# Reading an antibody interface with a Leptospira GatB/YqeY protein

The target, a GatB/YqeY domain-containing protein from Leptospira: MSVSQRQLKLIKEAAELLVMEHRLTSEEAVLVISTAIKKELSIRNTNFEKLETGSKIERTSFTRNVVKSVQDALEANPYWRSHNLDKSIDNFYRVLHKHWD

The starting antibody Fv: VH: EVQLVQSGAEVKKPGSSVKVSCKASGGSFDFVPISWVRQAPGQGLEWMGGILPESGRTNYAQKFQGRVTITADESTSTAYMELSSLRSEDTAVYYCARGKFSQGGFYIWGQGTLVTVSS VL: NFMLTQPHSVSESPGKTVTISCTRSSGSIGSYYVYWYQQRPGSAPTTVIYDNNKRPSGVPDRFSGSIDSSSNSASLTISGLKTEDEADYYCQSFDDSLLVEVFGGGTKLTVL

Modelled complex:
Amino acid sequence: MSVSQRQLKLIKEAAELLVMEHRLTSEEAVLVISTAIKKELSIRNTNFEKLETGSKIERTSFTRNVVKSVQDALEANPYWRSHNLDKSIDNFYRVLHKHWD
Amino acid sequence: EVQLVQSGAEVKKPGSSVKVSCKASGGSFDFVPISWVRQAPGQGLEWMGGILPESGRTNYAQKFQGRVTITADESTSTAYMELSSLRSEDTAVYYCARGKFSQGGFYIWGQGTLVTVSS
Amino acid sequence: NFMLTQPHSVSESPGKTVTISCTRSSGSIGSYYVYWYQQRPGSAPTTVIYDNNKRPSGVPDRFSGSIDSSSNSASLTISGLKTEDEADYYCQSFDDSLLVEVFGGGTKLTVL
């Protein structure tokens, strides 16, 4: 499945936050985010088109779960953990959630 | 629940190499590194190095730099540690270990692999 | 890189409280989280404290962890000491400048 220009822009913007705040390489950040998205789409048996035309509640729940998966990776990986994790995760959530606006 | 299962004990001669495997079963996507920690008889825990299997990125303790190679095969969920130029003081139990998502540290440990280096 | 220094051994009677120290040699103890492991003879270590002061599920609340910035150290405290607590204890942290894991030298706890 090809990533649309809108989806690619989302992944790039979200990855820049991880690179700046958590010592990920750009490649690692893209991989973490894209894998979290693919996992959540698979769990829900859905895609971006269905989410965009679906309920706001579903899109918010999807975004929260993607952020949780990324947060879990950052917390378990000593190279990526930081004291400011809560604040950086809030910023990451806001970037992803703006995609639906 | 993730479990780490290691290869069996080995007896090696000085100057040779050993490669120990560590298979993660029941795992899920989580981007948690796998580390190797050894313990010589009657001694403490000594971190050797680790790998992030998803990227192949490694870090090594300076003491082992140049003698240890850590690799991973994502398709089999297996990490490997190879220690070269073995000496008698390399006789130890070798553990693989990793964190549990959201907790950090070394929550999950393999059963250990005894490597004996003797002439 | 830094070292984590622990006493070689400590002992105390059942029912009493013991504290095991873990002192960081350079840089702040607060620069990264501290973890504590219990190891009985012939067994792999198990985690008793993670993220400075949190207990994994199944670890009794008589185990606690703390950080003291003024002495640049972490501590594991075991209250209501039991004979089954007799083990080796290791602290562990991470050097985020060199990206390496650091273990303390270990402390043998004897319960007399």

Binder residues carry H: or L: for the heavy or light chain, and target residues have no prefix. Numbering is sequential along each chain. All structures and binding effects here are computed, and none is measured.

The site joins helical surfaces around E28–T35 and D72–A76 with loop residues around R23 and N77–H83. In the starting model, the heavy chain covers the helices, the light chain faces R81, and both meet P78 and Y79.

## The rim of the interface

Problem: Trial 1 combines H:S102G and H:G104R in CDR-H3 with L:G30E and L:D96A. What happens?

Solution: The set is computed to be unfavorable. Originally, the heavy residues graze the helix near E75, L:D96 brushes R23, and L:G30 has no stable contact. The variant cannot be placed reliably, so the cause stays open.

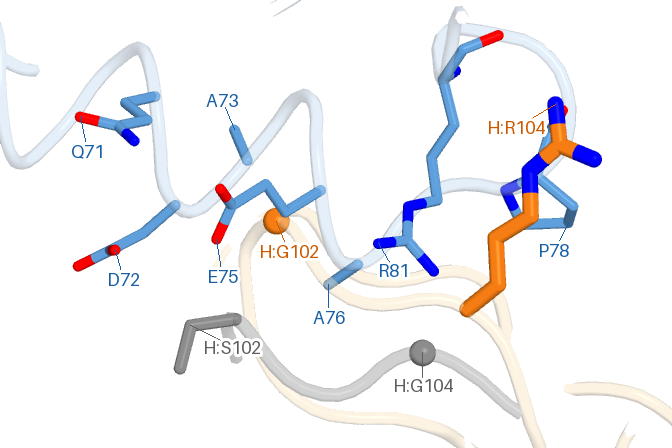
H:G104R and H:S102G overlaid on the earlier pose near D72, E75 and A76, with old side chains gray, new ones orange and target residues blue. Throughout, dashed lines are the polar contacts of just the one model drawn; some don't hold up in repeat predictions, and the text doesn't count them.

Problem: What does L:E101L, in CDR-L3, do in trial 2?

Solution: It is predicted to diminish binding. The glutamate only skims P78, yet with nonpolar leucine no dependable pose emerges. So faint a contact does not explain the loss.

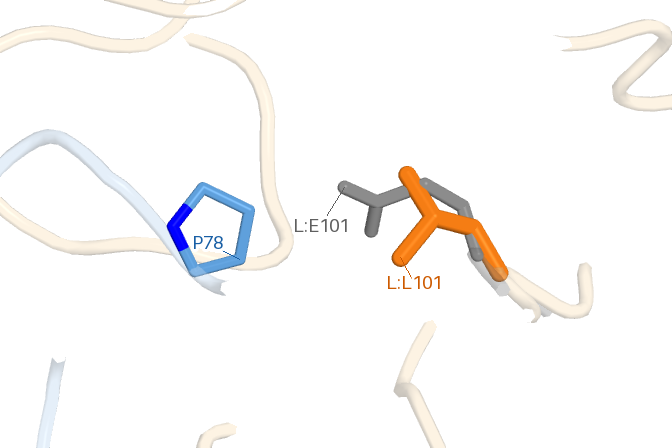
L:E101L beside P78, overlaid on the earlier pose.

## The hydrophobic patch and its neighbors

Problem: How does trial 3 fare with H:F31S, H:S55M, H:N59E and L:G30A?

Solution: It is a poorer predicted binder, with an uncertain pose. In CDR-H1, H:F31 nestles among L31, V32, T35, A73 and W80, while H:S55 and H:N59 hydrogen-bond to E28 and Y79 respectively. Losing the ring or those polar pairings could be responsible.

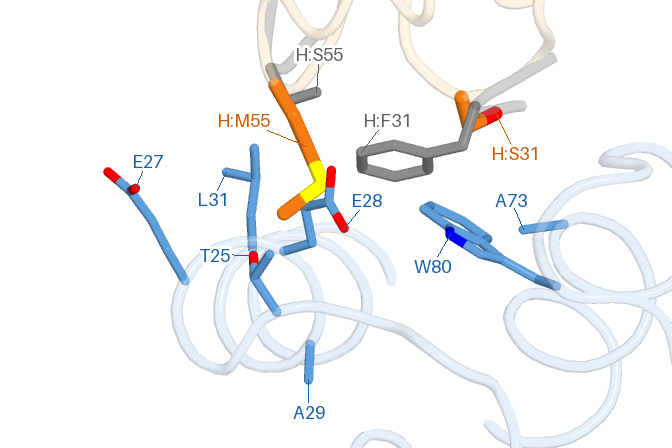
H:F31S and H:S55M overlaid on the earlier pose near E28, L31 and W80.

Problem: Trial 4 brings H:F29S, H:P53L, H:E54L and L:F94Y. Which way does it go?

Solution: It is inferior by the score and has no settled pose. Beforehand, L:F94 rests on P78 and Y79, and H:E54 grazes L31. H:F29 and H:P53 lack stable target contacts, though they may shape their loops.

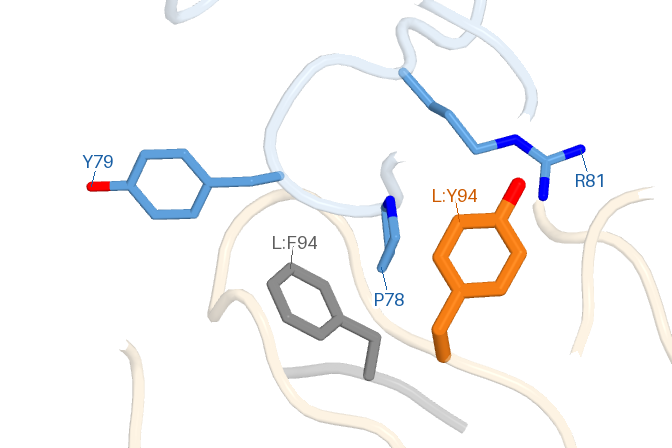
L:F94Y with P78, Y79 and R81.

Problem: What follows from H:F31V, H:K100Y, H:G104N and L:Y35D in trial 5?

Solution: Binding is predicted to diminish, and placement is unreliable. Valine may underfill the hydrophobic patch, while L:Y35D removes a hydroxyl bonded to R81. The CDR-H3 residues had only light contact around A76.

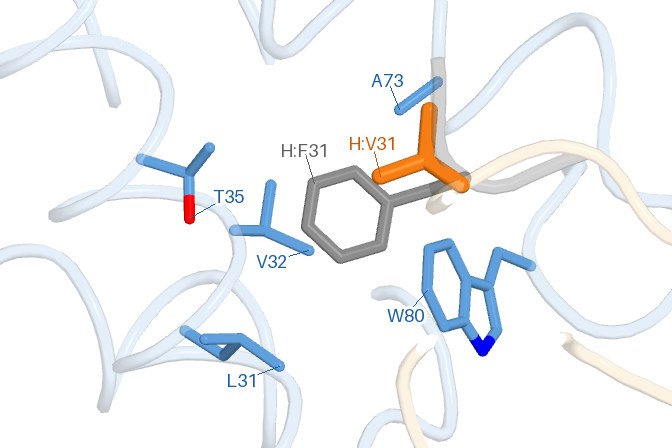
H:F31V overlaid on the earlier pose among L31, V32, T35, A73 and W80.

Problem: And H:F31Y, H:R57E, L:Y35T and L:D96A, in trial 6?

Solution: This combination is computed to be unfavorable, with no trustworthy pose. H:R57 had a salt bridge to E28, which glutamate would probably repel. Tyrosine also brings a hydroxyl to the hydrophobic patch, but no swap is isolated.

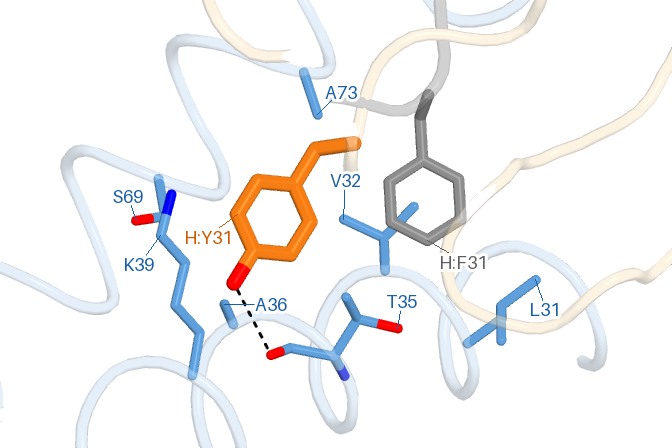
H:F31Y near L31, V32, T35 and A73.

## The light chain and the P78–H83 loop

Problem: Trial 7 makes L:S31T in CDR-L1. Does the added methyl matter?

Solution: Predicted binding is about unchanged. Serine brushes H83 and threonine holds no lasting contact, suggesting a peripheral position. The start remains the best design so far.

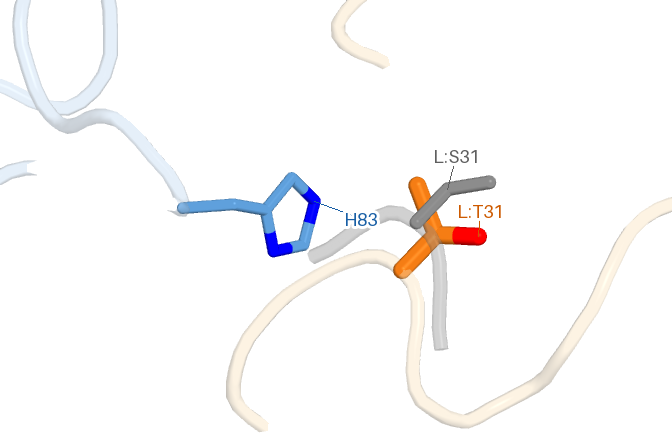
L:S31T near H83.

Problem: One position along, what does L:Y32D do in trial 8?

Solution: It is predicted to boost binding greatly and is carried forward. Tyrosine lay against P78 and R81, whereas aspartate forms a salt bridge with R81, so charge pairing plausibly drives the gain. Elsewhere, H:R57 gains contact with T25, and L:E101 replaces L:L99 against Y79.

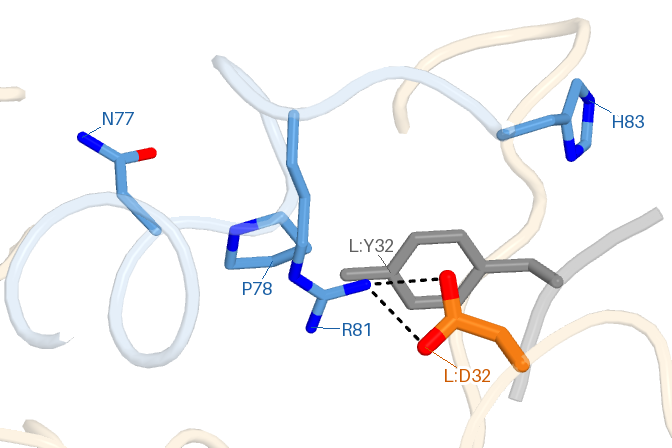
L:Y32D with P78, R81 and H83.

Problem: How does trial 9 turn out with L:D96F in CDR-L3?

Solution: It is a far poorer predicted binder. In the best design so far, L:D96 hydrogen-bonds to H83. A phenyl ring cannot keep that bond, which may explain why the pose becomes uncertain.

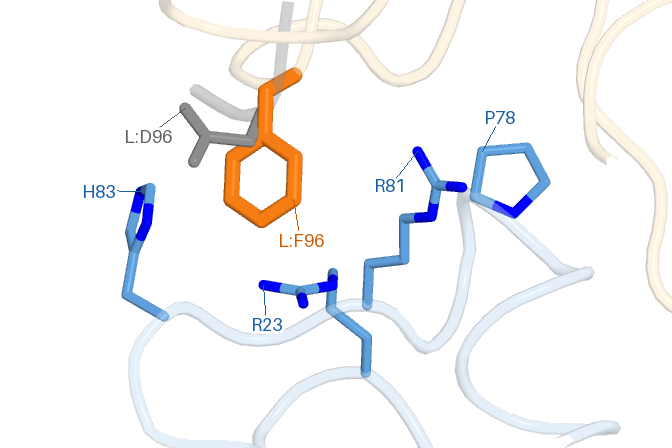
L:D96F near R23, R81 and H83.

Problem: Trial 10 makes L:F94Y alone. What does one hydroxyl change?

Solution: The swap is computed to be strongly unfavorable. Phenylalanine sits against P78 and Y79, but the tyrosine variant finds no convincing placement. The spot may lack room or a partner for the hydroxyl.

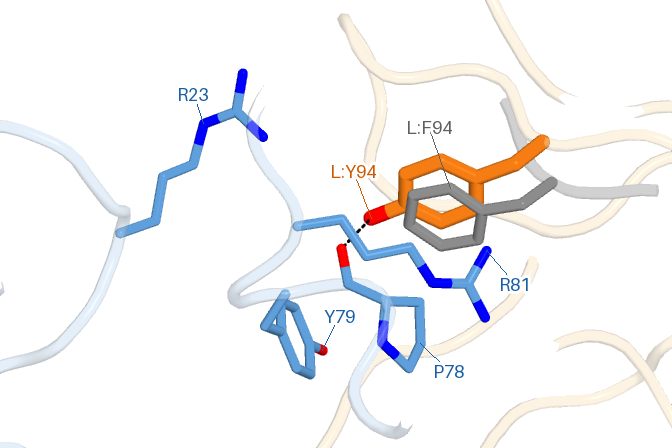
L:F94Y near R23, P78 and Y79.

## CDR-H2 between Y79 and E28

Problem: What is the effect of H:N59Y in trial 11?

Solution: The modelled interface improves, giving the best design so far. By this stage asparagine touches Y79 without its original hydrogen bond. Tyrosine touches it too, perhaps with a better nonpolar fit.

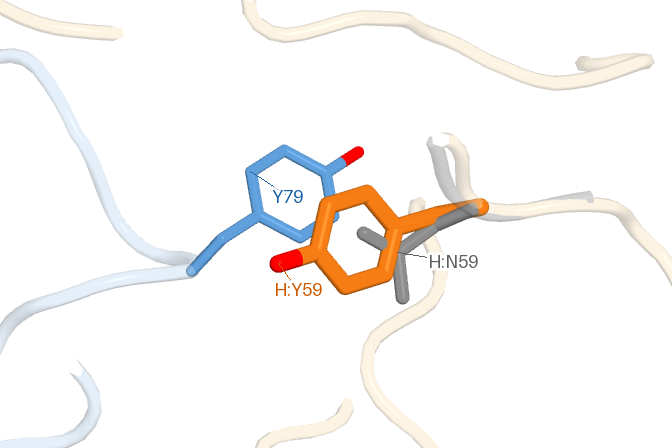
H:N59Y beside Y79.

Problem: Nearby, how does H:R57T fare in trial 12?

Solution: The modelled interface deteriorates sharply. Arginine forms a salt bridge with E28 and hydrogen-bonds to the R23 backbone, while threonine only hydrogen-bonds to E28. Both charge and reach appear to matter.

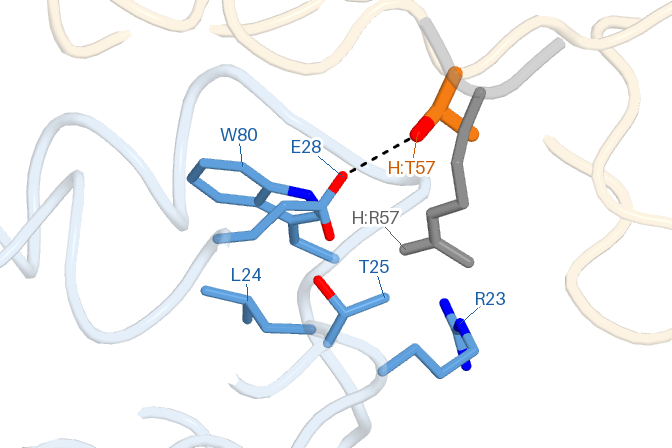
H:R57T with R23, T25 and E28.

## Around the D72–A76 helix and adjoining loop

Problem: Trial 13 joins H:S35R, H:S102T, L:F94L and L:L99N. What is the net result?

Solution: It is inferior by the score. H:R35 only grazes P78 and Y79, and H:T102 gives up serine's packing on D72. L:L94 retains P78 and Y79, while L:N99 trades packing on R23 for a hydrogen bond and meets Y79. The R81 salt bridge shifts from L:D32 to L:D51, and L:D96 loses H83. These indirect losses may outweigh the gains.

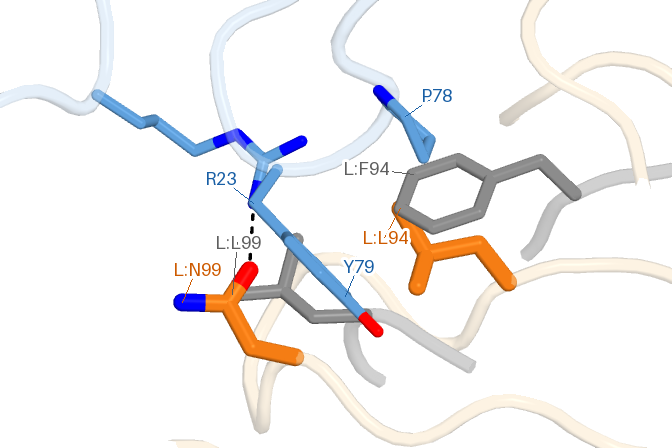
L:F94L and L:L99N with R23, P78 and Y79.

Problem: What comes of H:L52I, H:Y59P, H:F101S and H:S102G in trial 14?

Solution: The set is computed to be favorable and becomes the best design so far. H:I52 keeps W80 and adds N77, and H:P59 still lies on Y79. H:S101 skims D72 and A76, where phenylalanine no longer had stable contact. H:G102 replaces packing on D72 with a backbone-to-backbone hydrogen bond, perhaps helped by glycine's flexibility, and H:V32 settles onto A76. No single swap can take the credit.

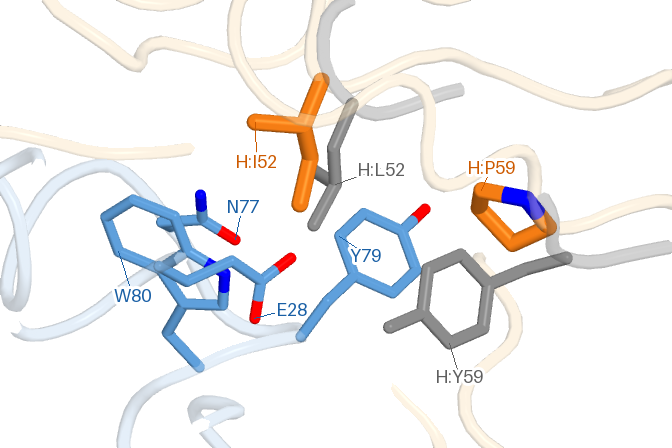
H:L52I and H:Y59P with N77, Y79 and W80.

Problem: Where do H:I52L, L:D32Y, L:Y35V and L:D96N leave trial 15?

Solution: Binding is predicted to diminish steeply, with no reliable pose. The swaps remove the aspartates paired with R81 and H83, the isoleucine against N77 and W80, and a tyrosine grazing R81. Trial 8 makes L:D32Y a likely contributor.

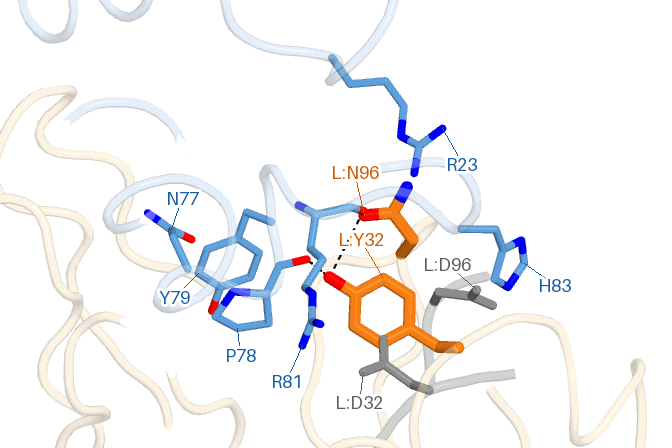
L:D32Y and L:D96N near R81 and H83.

Problem: Trial 16 makes H:S55Y, L:Y33H, L:L99F and L:E101R. How does it compare?

Solution: It is far inferior by the score, and its placement is doubtful. Previously, H:S55 hydrogen-bonds to E28 and L:E101 to Y79, while L:Y33 leans on R81 and L:L99 on R23. Added bulk or reversed charge could disrupt this arrangement.

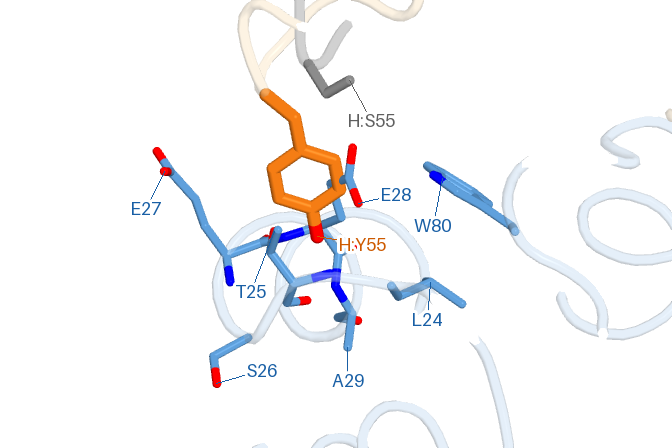
H:S55Y overlaid on the earlier pose near T25, E28 and W80.

Problem: What does H:V32Y, in CDR-H1, do in trial 17?

Solution: The modelled interface deteriorates severely. Both side chains contact A76, but H:I52 shifts from N77 to Y79, and H:E54 meets L31. The larger ring may displace its neighbors, though the contacts hardly explain so large a loss.

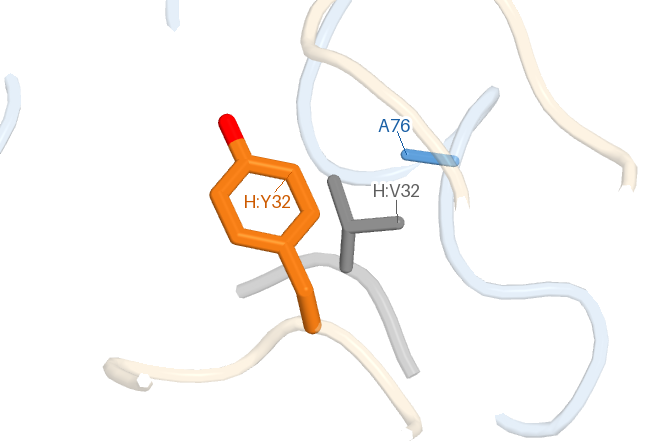
H:V32Y beside A76.

## The whole interface

The overall best comes from trial 14 and is a far better predicted binder than the start. It carries H:L52I, H:N59P, H:F101S, H:S102G and L:Y32D.

Its sequence: VH: EVQLVQSGAEVKKPGSSVKVSCKASGGSFDFVPISWVRQAPGQGLEWMGGIIPESGRTPYAQKFQGRVTITADESTSTAYMELSSLRSEDTAVYYCARGKSGQGGFYIWGQGTLVTVSS VL: NFMLTQPHSVSESPGKTVTISCTRSSGSIGSDYVYWYQQRPGSAPTTVIYDNNKRPSGVPDRFSGSIDSSSNSASLTISGLKTEDEADYYCQSFDDSLLVEVFGGGTKLTVL

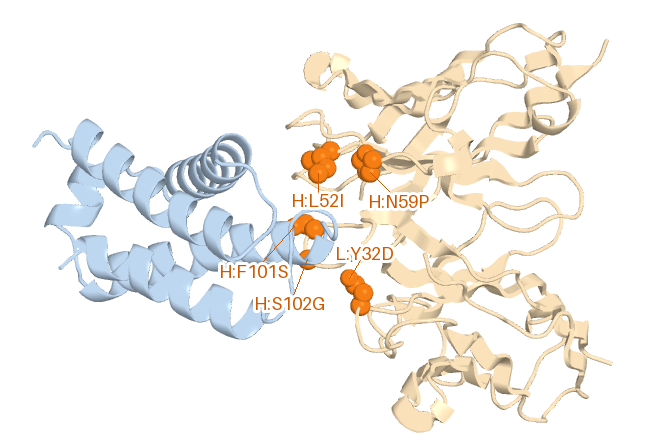
The final complex, with the target pale blue, the binder pale orange and side chains that differ from the start as orange spheres.

The predictions favor nonpolar packing flanked by matched polar groups. Single swaps support aspartate at L:32 for R81, aspartate at L:96 for H83, arginine at H:57 for E28, and phenylalanine at L:94 against P78 and Y79. They also favor compact valine at H:32 on A76 and glutamate at L:101, which ends up hydrogen-bonded to Y79.

Less directly, they favor phenylalanine at H:31 in the hydrophobic patch, isoleucine at H:52 against N77 and W80, serine at H:55 beside E28, a packing surface such as proline or tyrosine at H:59, and small CDR-H3 residues near D72. They argue against removing the paired charges, adding a hydroxyl at L:94, or placing aromatic rings at H:32, L:32 or L:96.